User: The target is a bacterial DUF2917 domain-containing protein.

Target sequence: MTTTPAAPQLSRHLPNGVSLAVYDRSKKLAGDRWLVRLQCEVEVQVGDEFWLQAGPMEAGLGARIREKIGNILRYHVDQQRTFVAEADRPTVVAGLLHGIEASTLPYFEAPRFPAGLFARRFAECKAQCLAEDRDRAADLAAAAEDDGPADFSHCFTD

Starting binder: DEELERFFRYIMKEFGLDSREFREILDKKDDVENLFQKIQILEMIFEEDGSEEFKEEIEELIEEIEEILKDPKEKEIFLMLMAFEFIQELKEQ

Here is the predicted structure of the unmutated complex.
């Protein structure tokens, strides 16, 4: 006996390089009522062209950002209807799928969406790196100030 | 789950709503969330561009959100729903 992963409700590879898949993530709430949820998952492969877009930067920072981003950009949105009667669930799922195809998918087809997603993720990762540097500098400064008496032991239990 | 069902029944009783009326309010909340997701995608596409076309599109989405949220009674229910969701997220941490 074998198990198969749940198949997506919809799968597309878009002309701008975006891979899109829609999964049913519905759950039963109570009685015959459901949260009907479709999760639209988006993936973009990170090729060399995106790193050229980022431009030059200090090598150590660049390596840290590359490590945080990896090879795949991911994004997701959810479409849902709360408090759905069990008998209505198939109709609601079909309606949400139609809405995704008609209204949501065109946003991911935008030619600039992949570059925009990379730019946002790059900026987020860069900010994380700078925050880590600030925290490290603050920790070192605090350690230098606490180089006096041994009262420091009161800050640790056990 | 059972806590969510009790909360929904409490809201319906407190505001005098039948299941149809409550479902319509939940549909509006879900529509608002969908509109916010679209705005987030548009902002990624036009983060530094600021073109008039994209500003107009975002403004139209914001106006649609404001239209959905114009009823004070329904806004109160939306706030209660968001607070409940936030509390549930804290319990899961």
């Amino acid at each position: 006996m074998t198990t198969t992963p749940a198949a997506p409700q919809l799968s597309r590879h878009l002309p701008n390089g975006v891979s899109l898949a829609v999964y049913d993530r519905s759950k039963k709430l109570a009685g015959d009522r459901w949260l009907v949820r479709l999760q639209c998952e988006v993936e973009v492969q990170v090729g060399d062209e995106f790193w050229l877009q980022a431009g030059p930067m200090e090598a150590g920072l660049g390596a840290r950002i590359r490590e945080k981003i990896g090879n795949i950009l991911r994004y997701h949105v959810d479409q849902q209807r709360t408090f759905v009667a069990e008998a209505d669930r198939p109709t609601v799922v079909a309606g949400l799928l139609h809405g995704i195809e008609a209204s949501t998918l065109p946003y991911f087809e935008a030619p600039r969406f992949p570059a925009g997603l990379f730019a946002r993720r790059f900026a987020e990762c860069k900010a994380q790196c700078l925050a880590e540097d600030r925290d490290r500098a603050a920790d070192l400064a605090a350690a230098a100030e606490d180089d006096g008496p041994a009262d420091f032991s009161h800050c640790f239990t056990d | 789950d059972e806590e969510l069902e009790r909360f929904f029944r409490y809201i319906m009783k407190e505001f005098g709503l039948d299941s149809r009326e409550f479902r319509e309010i939940l549909d509006k909340k879900d529509d608002v969330e969908n509109l916010f997701q679209k705005i987030q995608i548009l902002e990624m596409i036009f983060e530094e561009d600021g073109s008039e076309e994209f500003k107009e599109e975002i403004e139209e989405l914001i106006e649609e959100i404001e239209e959905i949220l114009k009823d004070p009674k329904e806004k109160e229910i939306f706030l209660m729903l968001m607070a409940f969701e936030f509390i549930q997220e804290l319990k899961e941490q």

All structures and binding effects here are computed estimates that no experiment has tested.

Describe the change in predicted affinity resulting from R23E in the binder's second helix.

Advisor: Predicted affinity holds about steady. Like the arginine, E23 rests against the target's F83, and its negative charge adds a salt bridge to the target's R33. Elsewhere, the binder's D49 loses its bridge to the target's R112, so gains and losses may cancel. The starting binder remains the best design so far.

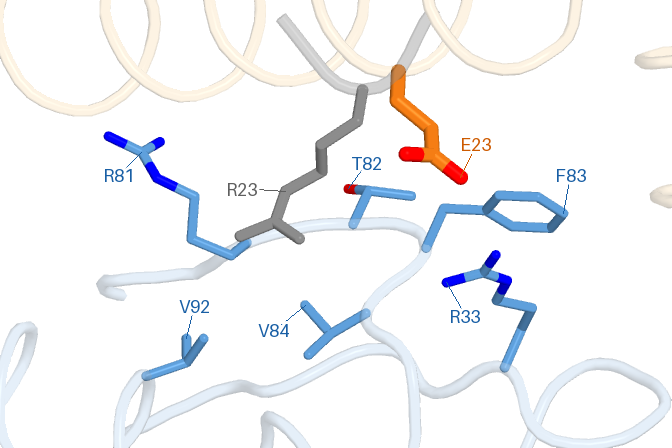
R23E near the target's R33 and F83, with the old side chain gray, the new one orange and target residues blue. Each close-up shows one of several predicted models, with close polar atoms joined by dashes; only those that persist from model to model count as bonds in the text.

User: Should Q37I, in the same helix, be avoided?

Advisor: Yes, predicted binding drops. Both side chains touch the target's V77, but only glutamine hydrogen-bonds to the backbone of the target's D78. Isoleucine has no polar group to offer, which probably explains part of the loss. The binder's L26 also slips off the target's T82 and F83.

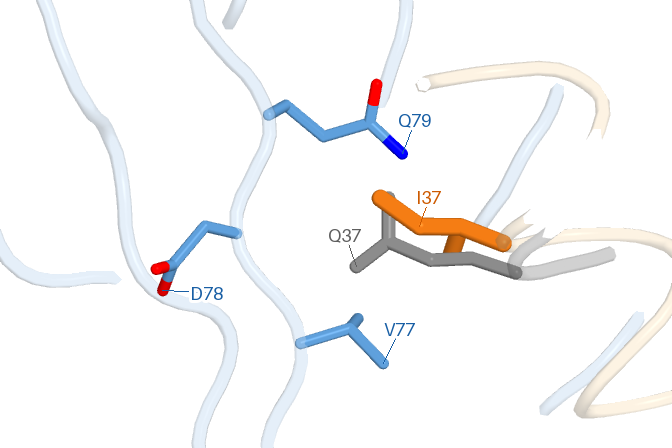
Q37I beside the target's V77, D78 and Q79.

User: Good or bad for binding: I41Y?

Advisor: Very bad, the predictions say. The binder's I41 nestles among four aromatic target residues: Y75, Y107, F108 and F113. Tyrosine reaches only Y107 and F108, and the binder's K38 loses its hydrogen bond to the target's S103. The ring seems too bulky for this pocket.

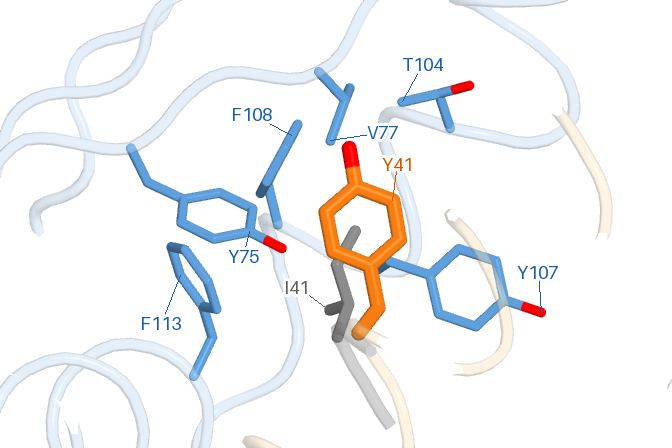
I41Y among the target's Y75, Y107, F108 and F113.

User: What happens to predicted affinity with E2Q, D30E and E47V together?

Advisor: It stays about level, so none is kept. Binder positions 2 and 47 have no lasting hold on the target before or after. D30 hydrogen-bonds to the target's Q80 and T82, while the longer glutamate keeps the Q80 bond, gives up T82 and leans on the target's R81. That trade appears tolerable in this combination.

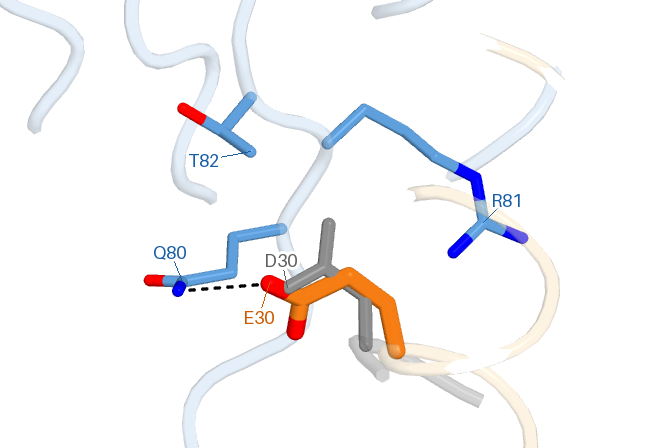
D30E next to the target's Q80, R81 and T82.

User: Should the combination of D1L, L4I and F22K be avoided?

Advisor: Yes, it is expected to weaken binding. At the binder's tip, a backbone hydrogen bond to the target's L29 gives way to nonpolar contact, and I4 loses the touch that L4 had with L29. K22 still meets the target's F83, but the binder's E5 and F8 lose their packing. The first helix seems to loosen, though no single change can be blamed.

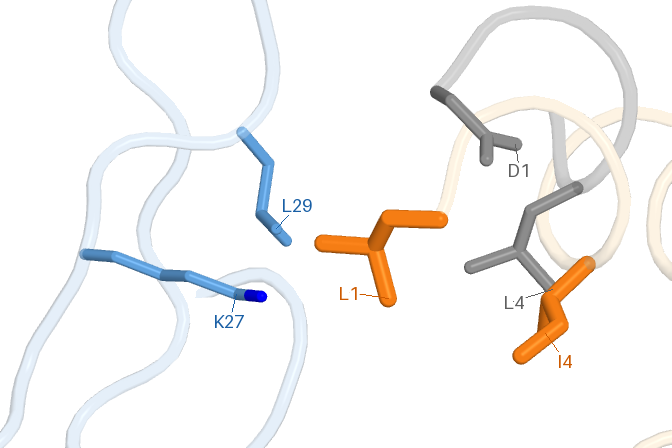
D1L and L4I near the target's K27 and L29, with the old binder laid onto the new pose.

User: Is F8M, in the first helix, good or bad for binding?

Advisor: Neither, by the predictions, and it is not carried forward. The binder's F8 lies against the target's T82 and F83, whereas methionine touches only F83. A flexible nonpolar side chain apparently covers enough of this patch.

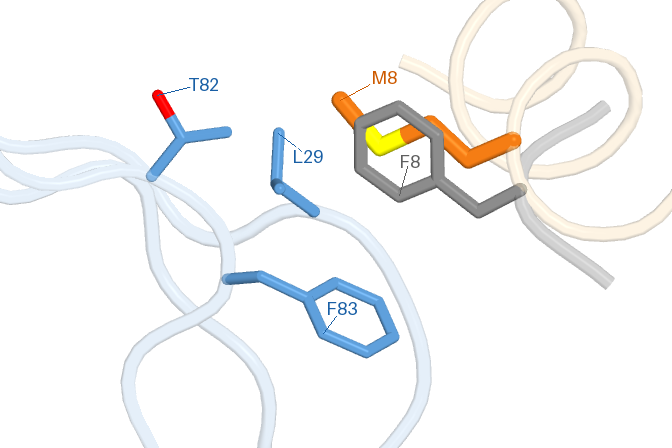
F8M near the target's L29, T82 and F83.

User: Describe how predicted affinity responds to D1S, Q37N and F46I.

Advisor: It barely moves, and the best design so far stands. S1 keeps the backbone bond to the target's L29, which needs no particular side chain, and position 46 makes no stable contact either way. N37 preserves both the packing on the target's V77 and the bond to its D78 backbone. Set beside Q37I, this suggests that the amide matters more than its reach.

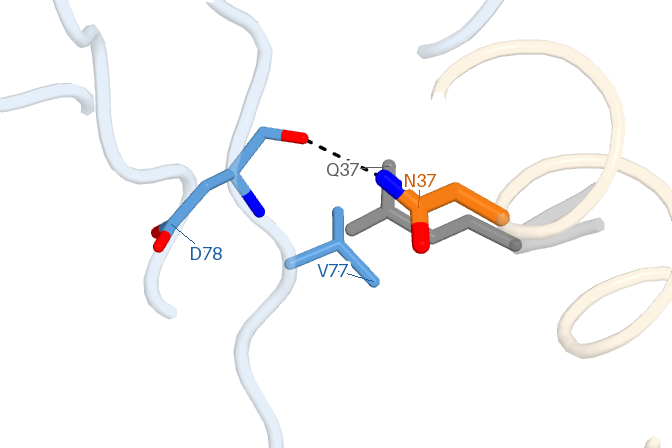
Q37N beside the target's V77 and D78.

User: Should F46Y be avoided?

Advisor: Not necessarily; it is predicted to be neutral. The binder's F46 has no regular partner on the target, while tyrosine settles against the target's R112, as does the binder's I45. Rings often pack well against arginine, but these extra contacts bring no clear gain, and F46 stays.

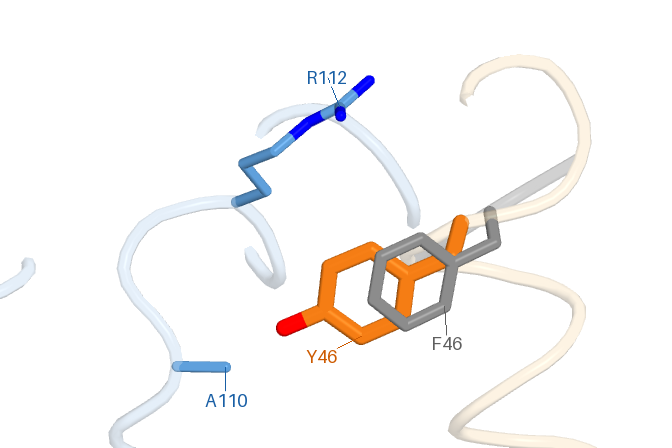
F46Y near the target's A110 and R112.

User: Good or bad for binding: F8L, R23M and L26G together?

Advisor: Bad, according to the modelling. L8 and M23 still touch the target's F83, though L8 misses its T82. Glycine removes the side chain with which L26 covered both, and it also tends to destabilize helices. The binder's D49 loses its salt bridge to the target's R112 too. Since positions 8 and 23 tolerate other changes, L26G is the likeliest cause, but it is not tested alone.

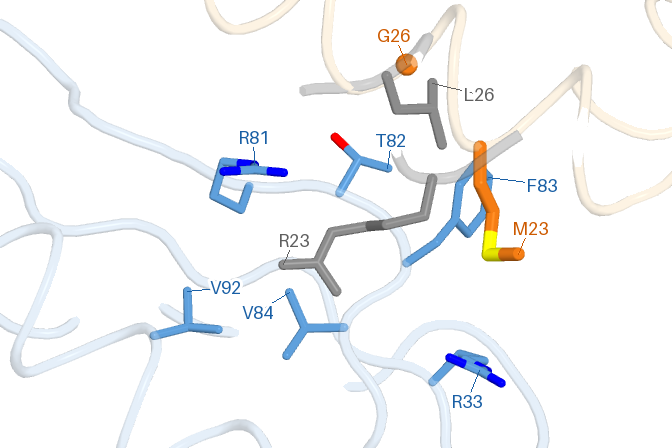
R23M and L26G near the target's T82, F83 and V84.

User: How does predicted affinity change with I41F?

Advisor: It falls sharply. Phenylalanine touches all four target aromatics that isoleucine does, so those contacts alone don't explain it. However, the binder's K38 and D30 lose hydrogen bonds to the target's S103 and Q80, respectively. As with tyrosine, a ring here may push the helix out of its seat.

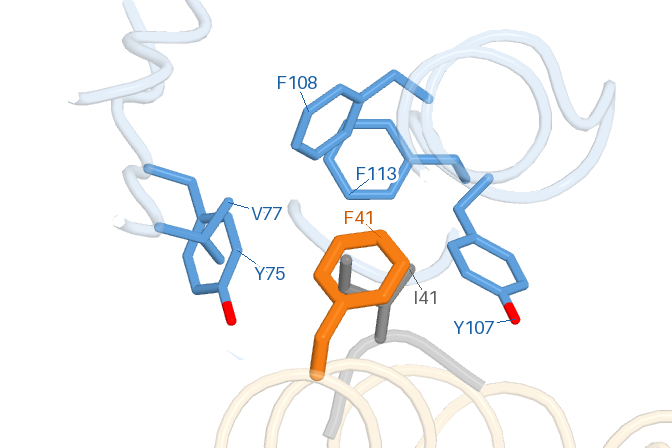
I41F among the target's Y75, Y107, F108 and F113.

User: Should K38F, also in the second helix, be avoided?

Advisor: Yes, predicted binding drops steeply. The binder's K38 lies along the target's S103 and Y107 and hydrogen-bonds to S103. With phenylalanine, the binder's placement is too uncertain to read any contacts. The side chain's inability to form that kind of bond is a plausible cause, but only an inference.

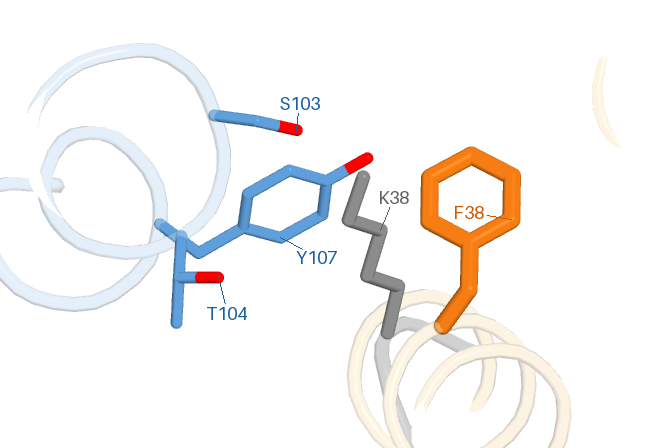
K38F near the target's S103, T104 and Y107, with the variant laid onto the earlier design's pose.

User: Are L26M, Q40H and E57V good or bad for binding as a set?

Advisor: Neither, as modelled, so they are dropped. M26 keeps leucine's contact with the target's T82 but leaves its F83. H40, like the glutamine, only grazes the target's Y75 and R120, and V57 in the third helix gives up a faint touch on the target's Y107. These losses are probably too minor to matter.

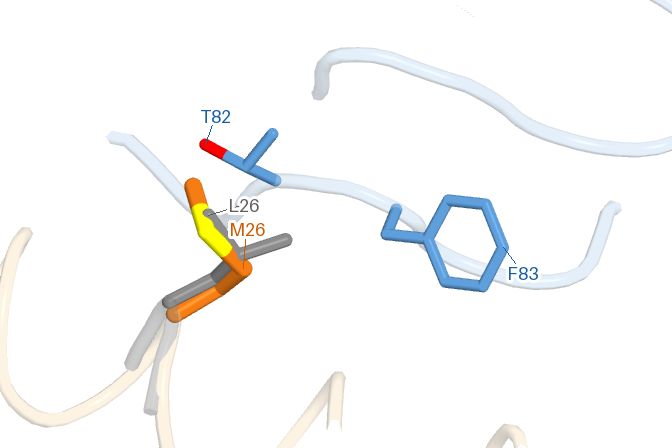
L26M beside the target's T82 and F83.

User: Describe the effect of D30Y, Q37F and I45Q on predicted affinity.

Advisor: Predicted affinity falls. Y30 spreads over the target's Q80, R81 and T82 without aspartate's hydrogen bonds. F37 keeps touching the target's V77 but cannot bond to its D78 backbone. Q45 retains contact with the target's F113, adds a bond to that residue's backbone and reaches its R112, while the binder's first helix sheds contacts. The lost bonds along the target's strand may outweigh the gains, though the three effects cannot be separated.

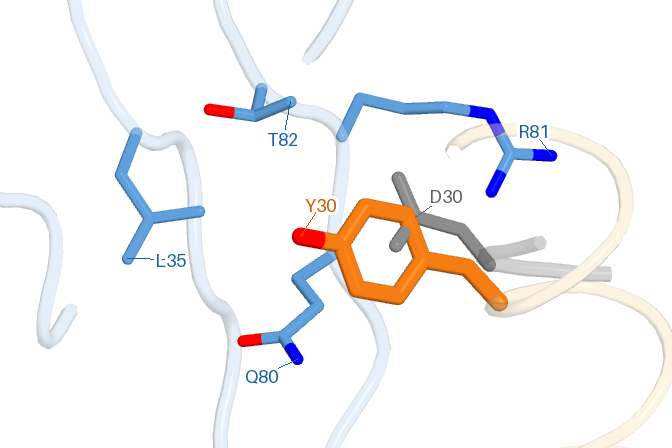
D30Y against the target's Q80, R81 and T82.

User: Should the combination of E5I, F54Y and E89I be avoided?

Advisor: No, it boosts predicted binding, and this candidate becomes the best design so far. In the first helix, E5 touches only the target's A30, whereas isoleucine packs against its L29, A30 and F83, a nonpolar patch that suits a hydrocarbon better than a charge. Y54 just brushes the target's A110, where F54 had no firm contact, and position 89 has none before or after. E5I is the likeliest contributor, but nothing isolates it, and all three carry forward.

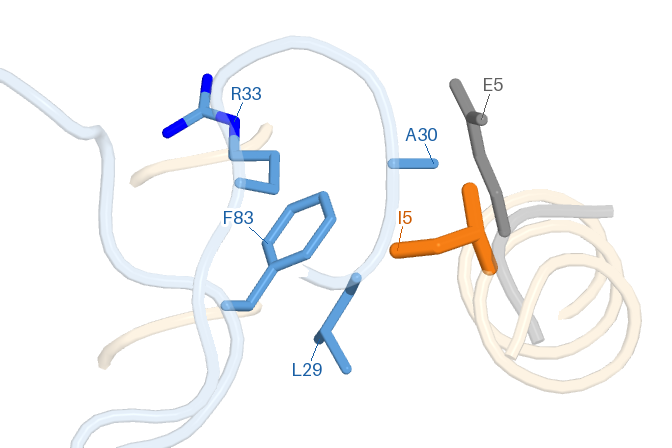
E5I near the target's L29, A30 and F83.

User: Good or bad for binding: K38Y, added to that design?

Advisor: Good, the predictions say, and it is kept. Tyrosine stays against the target's Y107 and trades lysine's hydrogen bond and packing at the target's S103 for the same at T104. Farther along, the binder's R23 gains contacts with the target's T82, F83 and V84. Tyrosine differs from phenylalanine only by a hydroxyl, so a polar tip seems important here, although K38F is judged in the starting binder and the comparison is imperfect.

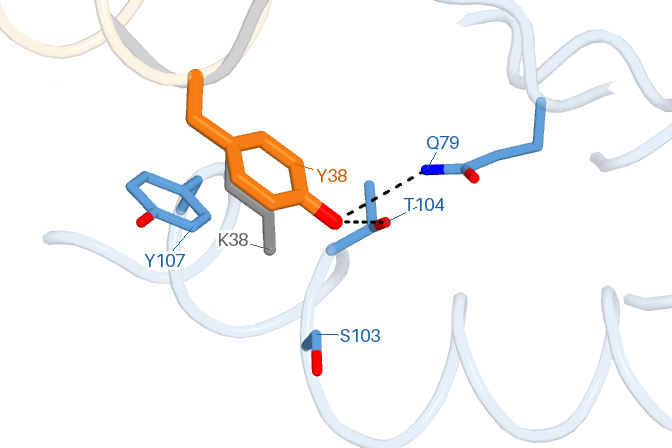
K38Y near the target's S103, T104 and Y107.

User: Which design is best overall?

Advisor: The one carrying E5I, K38Y, F54Y and E89I. It is predicted to bind better than the starting binder, with a confidently modelled interface.

Final sequence: DEELIRFFRYIMKEFGLDSREFREILDKKDDVENLFQYIQILEMIFEEDGSEEYKEEIEELIEEIEEILKDPKEKEIFLMLMAFEFIQILKEQ

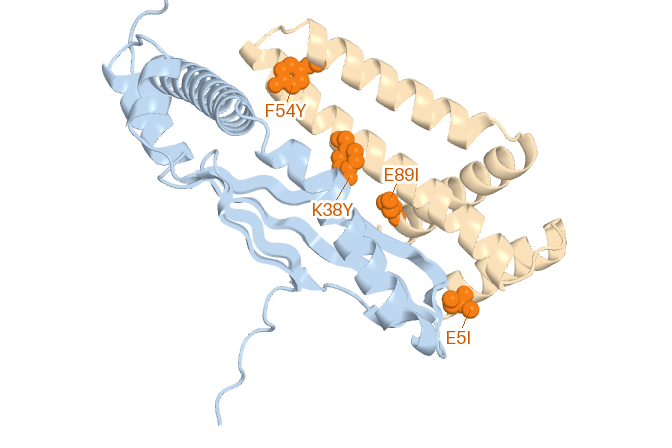
The whole final complex, with the target pale blue, the binder pale orange and side chains that differ from the start as orange spheres.

User: What does this target want from a binder?

Advisor: The predictions favor a long second helix anchored by compact, nonpolar I41 in the pocket formed by the target's Y75, Y107, F108 and F113. The binder's L42, M44 and I45 extend that packing. Position 38 does best with tyrosine, which can both lie against the target's Y107 and hydrogen-bond nearby.

Along the target's strand from D78 to T82, they favor hydrogen-bonding side chains: an amide at binder position 37 and probably an acid at 30. The binder's N34 bonds to the target's Q79, and its D27 and D31 pair with the target's R81, though these three are never varied. Around the target's L29, A30 and F83, nonpolar side chains at binder positions 4, 5, 8 and 26 appear to fit, while position 23 accepts either charge.

The predictions argue most strongly against aromatic rings at 41 and phenylalanine at 38. They also disfavor losing the amide at 37 and, less certainly, placing glycine at 26.